The target is the chaperone NapD from Desulfuromonadia.

Target sequence: MPVSGVVITCVDGCAQDVAQRIAAFDGVEVHGVLPDGQIVAVLEADTVDGEVQMFAGFHEVEGVVAVRLAYHHFDDTEQLPS

Starting binder: GIILTVTIRELKGGRTRFSLTEQTDEGPRELMSMEQPASERERRRFRNMLIRLANNYKDKLSKEGNVKIVVKEIPPPQ

Co-folded model of the target and the binder:
Amino acid sequence: MPVSGVVITCVDGCAQDVAQRIAAFDGVEVHGVLPDGQIVAVLEADTVDGEVQMFAGFHEVEGVVAVRLAYHHFDDTEQLPS
Amino acid sequence: GIILTVTIRELKGGRTRFSLTEQTDEGPRELMSMEQPASERERRRFRNMLIRLANNYKDKLSKEGNVKIVVKEIPPPQ
């Protein structure tokens, strides 16, 4: 199950509204809104395709400017030793 | 037309910068970015993820082929 830490940049004055809309996405936890208006969230999806659709959905939210991934973990740990 | 560019730039010290950029009338607009250490496998997987994201954007921005997706892979400096 892929997991991403994201920082979302918003149009000035939109951070609280954007954060509420982002928190409504299934699998998203908003951890905070910084004083400069950046939104910190963690997202988890069942598949990479689900994660991609979620990222695309973030950009449909009015006021979202950019999404920066602070980290990303692919849930693909079946690599055997050697 | 609209150009969406996926860039994978290998940096000094084993770091890689990934970005998805939309070319607009006001210049490039960076929709998504990440910079972290990345293995060759992680670079491939991020590239593929960003291409999939770009395709989702293309479908929403255009109902026909006026949107072009470009992939750039920039090797590390010598």

Every structure and outcome here is computed, and none comes from a binding measurement.

The first candidate, R52V, is predicted to bind far worse than the start. Arg52, on the binder's helix, forms a salt bridge with target Asp49 and rests against target Val52. Valine has neither the charge nor the reach for that bridge, which probably explains the loss, though the variant cannot be placed reliably on the target. The start remains the working design.

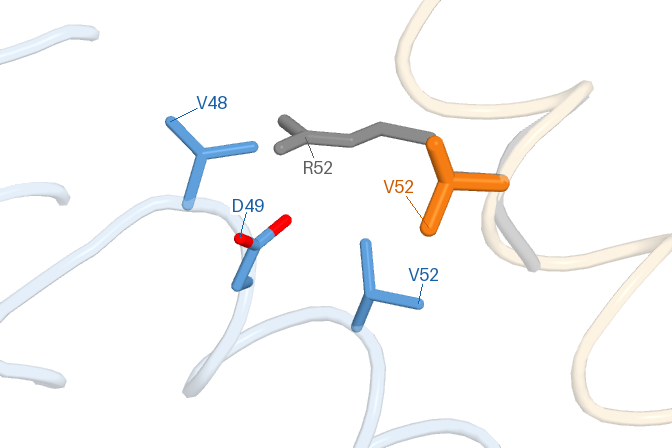
R52V laid onto the earlier pose, with the old side chain gray, the new one orange, and target Val48, Asp49 and Val52 blue. Throughout, dashed lines are the polar contacts of just the one model drawn; some don't hold up in repeat predictions, and the text doesn't count them.

With L31W, predicted binding stays about the same. Leu31, on the binder's third strand, lies against target His59 and uses its backbone to hydrogen-bond with target His59 and Val67. Tryptophan repeats those contacts, so its extra bulk seems to add nothing, and leucine stays.

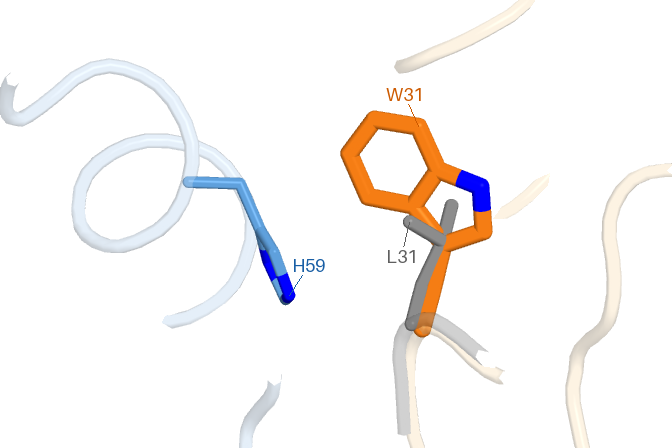
L31W beside target His59.

R29L/L31Q weakens the modelled interaction and is dropped. Binder Arg29, on the same strand, has no lasting target contact to lose, while polar glutamine may cover target His59 less well than leucine or tryptophan. The variant's pose is uncertain, however, and either edit could be responsible.

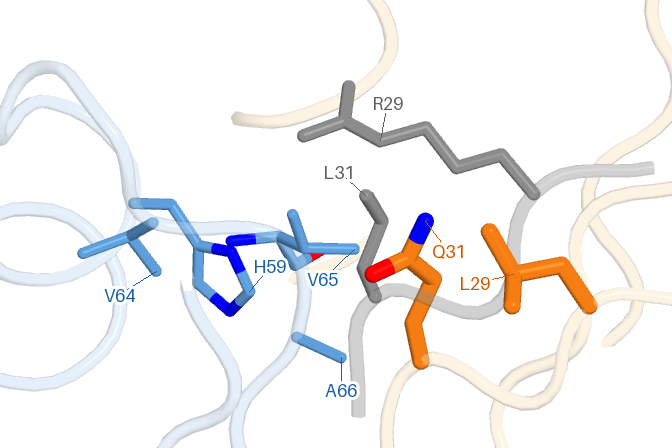
R29L/L31Q with target His59, Val64, Val65 and Ala66.

The helix candidate F46M/N56V is predicted to bind better and becomes the working design. Methionine keeps phenylalanine's contacts with target His72 and Phe74, and valine meets target Ala56 as asparagine does. Binder Met49 also shifts from target His72 to Val52. A nonpolar valine plausibly suits alanine's methyl group better than an amide, but this candidate cannot separate the two edits.

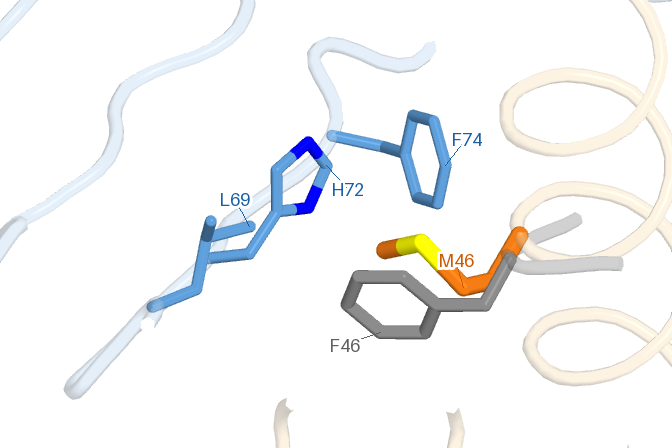
F46M with target Leu69, His72 and Phe74.

K60G makes the modelled interaction weaker, so lysine stays. In the working design, binder Lys60 lies against target Glu60, a contact glycine cannot maintain. Removing a positive charge beside an acid may hurt, as may putting flexible glycine in a helix.

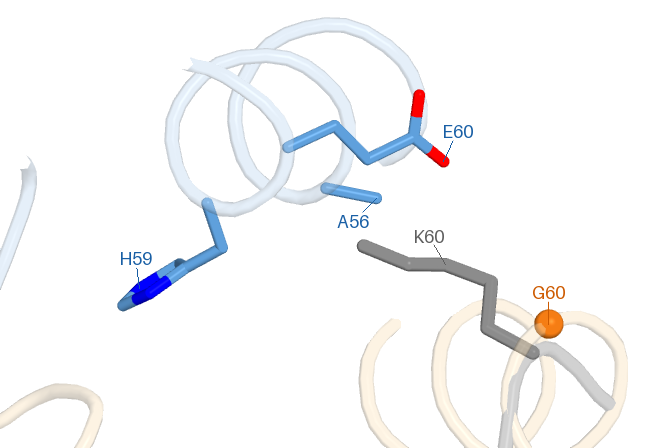
K60G with target Ala56, His59 and Glu60.

R45V/V56L is predicted to bind worse and is set aside. On the binder's helix, Arg45 touches target Phe74, hydrogen-bonds to the backbone of target Asp75 and forms a salt bridge with target Asp76. Valine touches target Phe74 and Gln79 but makes neither polar link. Binder Leu56 spreads beyond target Ala56 to Val52 and Gln53, and binder Glu42 picks up target Phe74. The lost polar links may outweigh the added packing, or leucine may itself fit poorly.

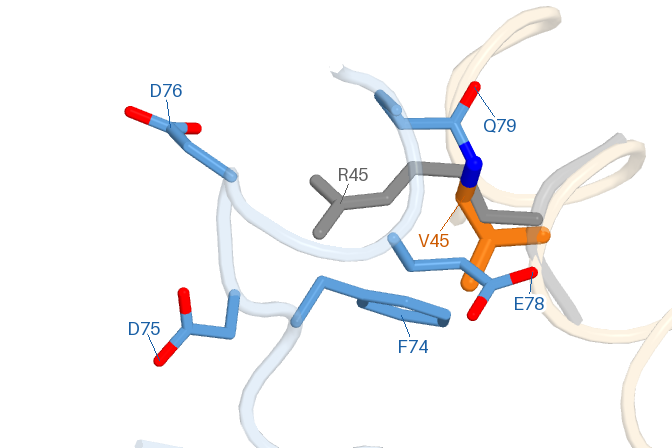
R45V with target Phe74, Asp75, Asp76 and Gln79.

With M34L the modelled interaction gets stronger, and the edit joins the working design. This strand residue keeps its contact with target Leu69 and trades target His72 for Tyr71. Branched, less flexible leucine may fit this stretch of target strand more snugly. The gain comes even though binder Leu31 loses its backbone hydrogen bond to target Val67.

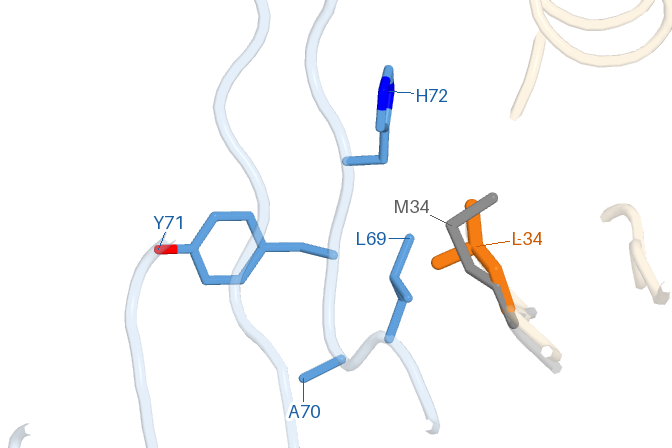
M34L with target Leu69, Ala70, Tyr71 and His72.

D25K leaves predicted binding essentially unchanged and is not kept. Neither side chain at this binder loop position stays in contact with the target, which probably explains why a charge reversal is tolerated. The salt bridge from binder Arg45 to target Asp76 also disappears, at no evident cost.

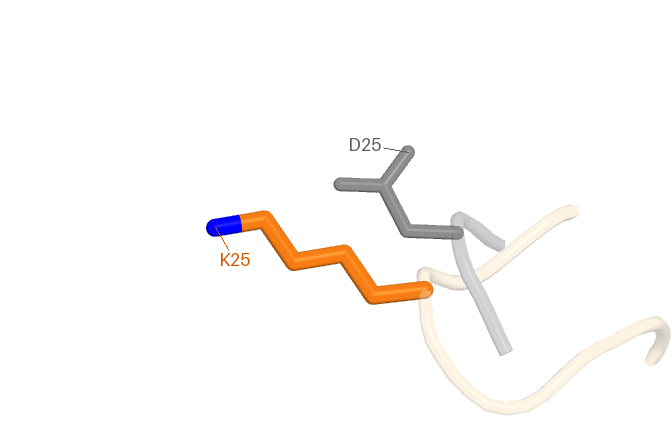
D25K, with no target residue close enough to draw.

R45K/M49F is predicted to bind far worse, and neither edit is kept. In the working design, binder Arg45 bridges to both target Asp76 and Glu78; lysine holds on to Asp76 and the contact with target Phe74 but loses Glu78. One helical turn away, binder Met49 nestles among target Val48, Val52, Phe55 and Phe74, and phenylalanine adds target Glu51 to these. A rigid ring might crowd a site that suits pliable methionine, but the lost bridge could also contribute.

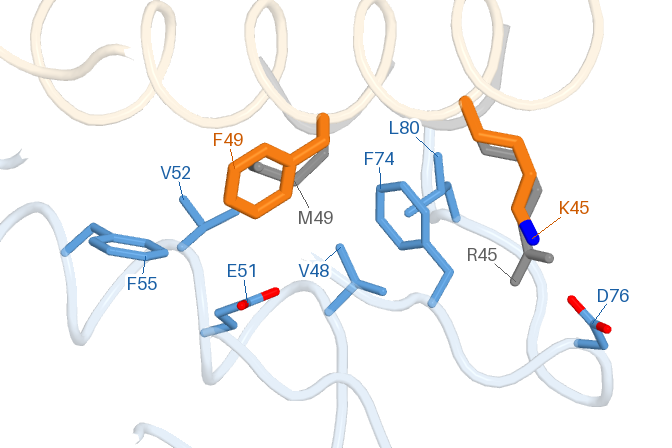
R45K/M49F with target Val48, Glu51, Val52, Phe55, Phe74 and Asp76.

The modelled interaction gets much weaker with L34M/R45M, which is discarded. Binder Met34 returns from target Tyr71 to His72, undoing an earlier gain. Binder Met45 touches target Phe74 and Leu80 but cannot pair with the two acids. Both edits plausibly contribute, and the restored backbone bond between binder Leu31 and target Val67 does not compensate.

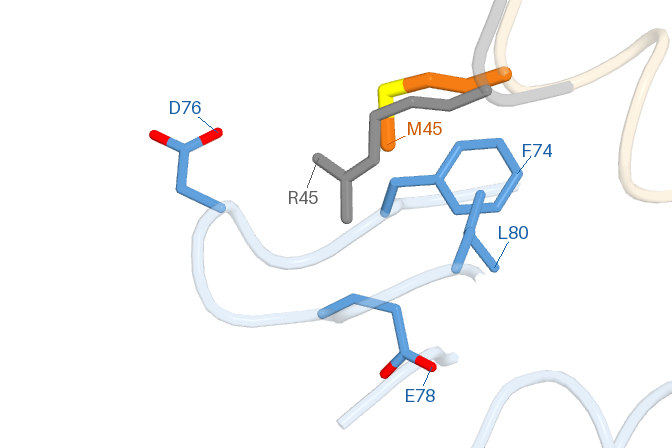
R45M with target Phe74, Asp76, Glu78 and Leu80.

L53D is predicted to bind far worse, so leucine stays. Leu53 points from the binder's helix into a nonpolar patch made of target Val52, Phe55 and Ala56. Burying a carboxylate there would strip away its water without offering a partner. That is the likely cause, although the variant has no dependable pose to inspect.

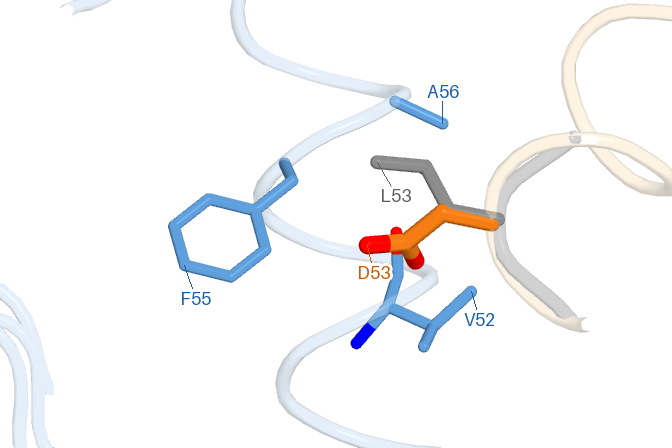
L53D laid onto the earlier pose, with target Val52, Phe55 and Ala56.

E35K/R45A greatly weakens the modelled interaction and is dropped. Glu35 on the binder's strand only grazes target Ala70, and lysine makes no lasting contact. Binder Ala45 still touches target Phe74 but gives up both salt bridges. Losing the charge beside the target's acidic loop is the more obvious explanation, though E35K cannot be cleared.

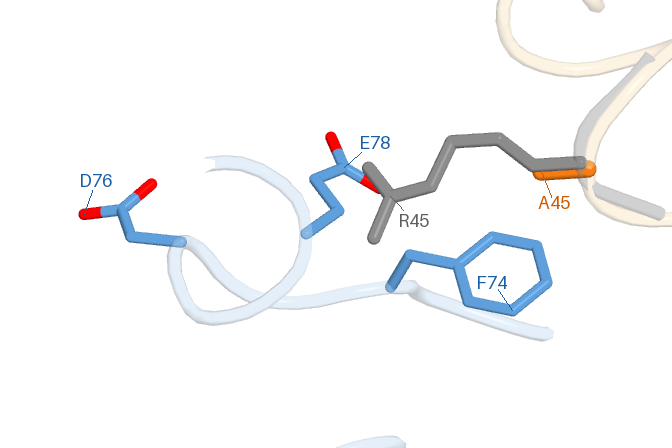
R45A with target Phe74, Asp76 and Glu78.

The Q36H candidate is predicted to bind far worse and is not kept. Gln36, on the binder's strand, hydrogen-bonds to the backbone of target His72, whereas histidine finds no stable partner. Its ring presumably cannot put a polar group in the same spot. Binder Met49 also slips from target Val52 to His72.

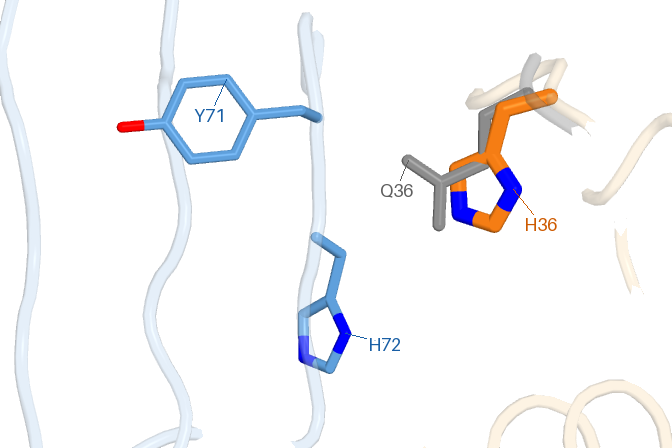
Q36H with target Tyr71 and His72.

Reverting with M46F makes little difference to predicted binding, so the working design keeps methionine. Both side chains meet target His72 and Phe74, and phenylalanine also reaches target Leu69. Among other shifts, binder Tyr57 gains a hydrogen bond to target His59 and binder Val56 loses touch with target Val52. The tie suggests that N56V supplies the earlier paired gain, although position 34 has changed since then.

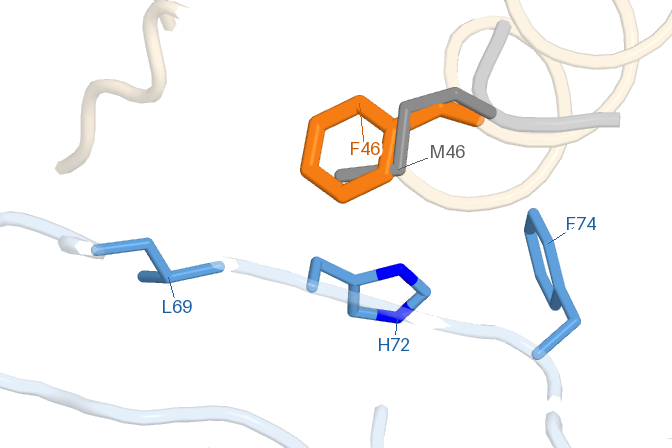
M46F with target Leu69, His72 and Phe74.

With Q36N the modelled interaction gets far weaker, and glutamine stays. Asparagine offers the same amide on a chain one carbon shorter, and the bond to the backbone of target His72 vanishes. Binder Met49 again loses target Val52. Taken with the histidine result, this suggests that the position needs both glutamine's reach and its geometry.

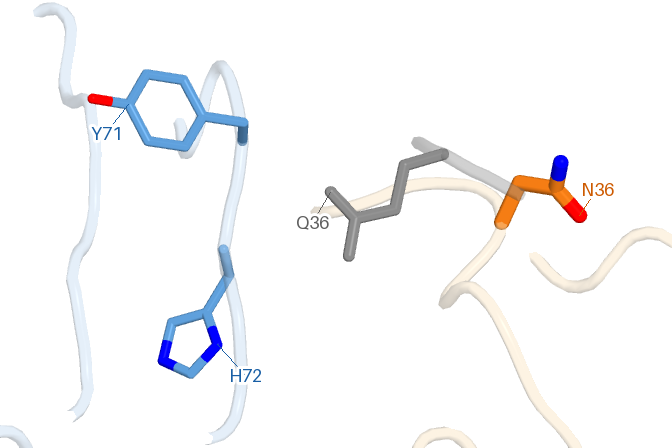
Q36N with target Tyr71 and His72.

M32L is predicted to bind better and enters the working design. Methionine at this strand position lies against target Phe55 and Leu69; leucine keeps both and adds target Val67. Its branched shape probably fills the nonpolar space between the target's helix and strand more neatly.

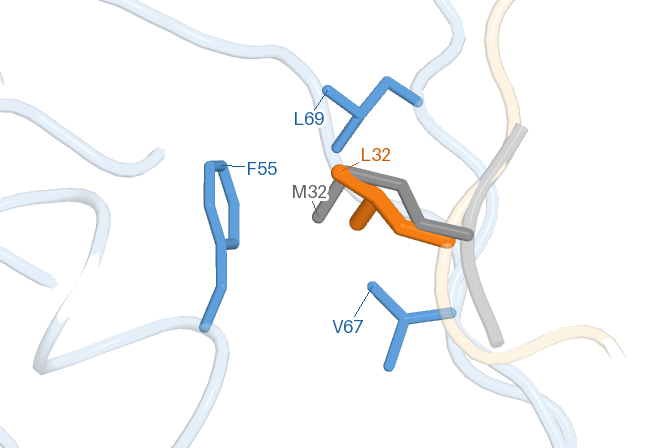
M32L with target Phe55, Val67 and Leu69.

The best design overall carries M32L/M34L/F46M/N56V. It is predicted to bind far better than the start, with a confidently modelled interface.

Final binder: GIILTVTIRELKGGRTRFSLTEQTDEGPRELLSLEQPASERERRRMRNMLIRLANVYKDKLSKEGNVKIVVKEIPPPQ

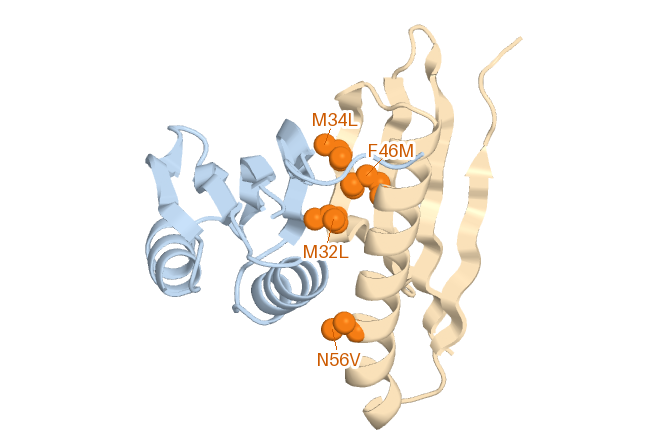
The final complex, with the target pale blue, the binder pale orange and the side chains that differ from the start as orange spheres.

The predictions favor a binder that pairs a strand with NapD's own, through backbone bonds from binder Ser33 to target Val67 and Leu69, and lays a helix over the neighbouring nonpolar surface. On the binder's strand they favor leucine over methionine at 32 and 34, and glutamine at 36 to reach the backbone of target His72. On its helix they favor nonpolar Met49, Leu53 and probably Val56 against the target patch around Val52 and Phe55.

At the rim, the favored binder residues are positive: Arg52 for target Asp49, Lys60 for target Glu60, and probably Arg45 for the target's Asp76 loop, although Arg45 is only ever edited alongside another position. The binder tolerates tryptophan at 31, phenylalanine at 46 and lysine at 25. The predictions argue against an acid at 53, histidine or asparagine at 36, stripping the rim of its charges and, less certainly, a bulky ring at 49.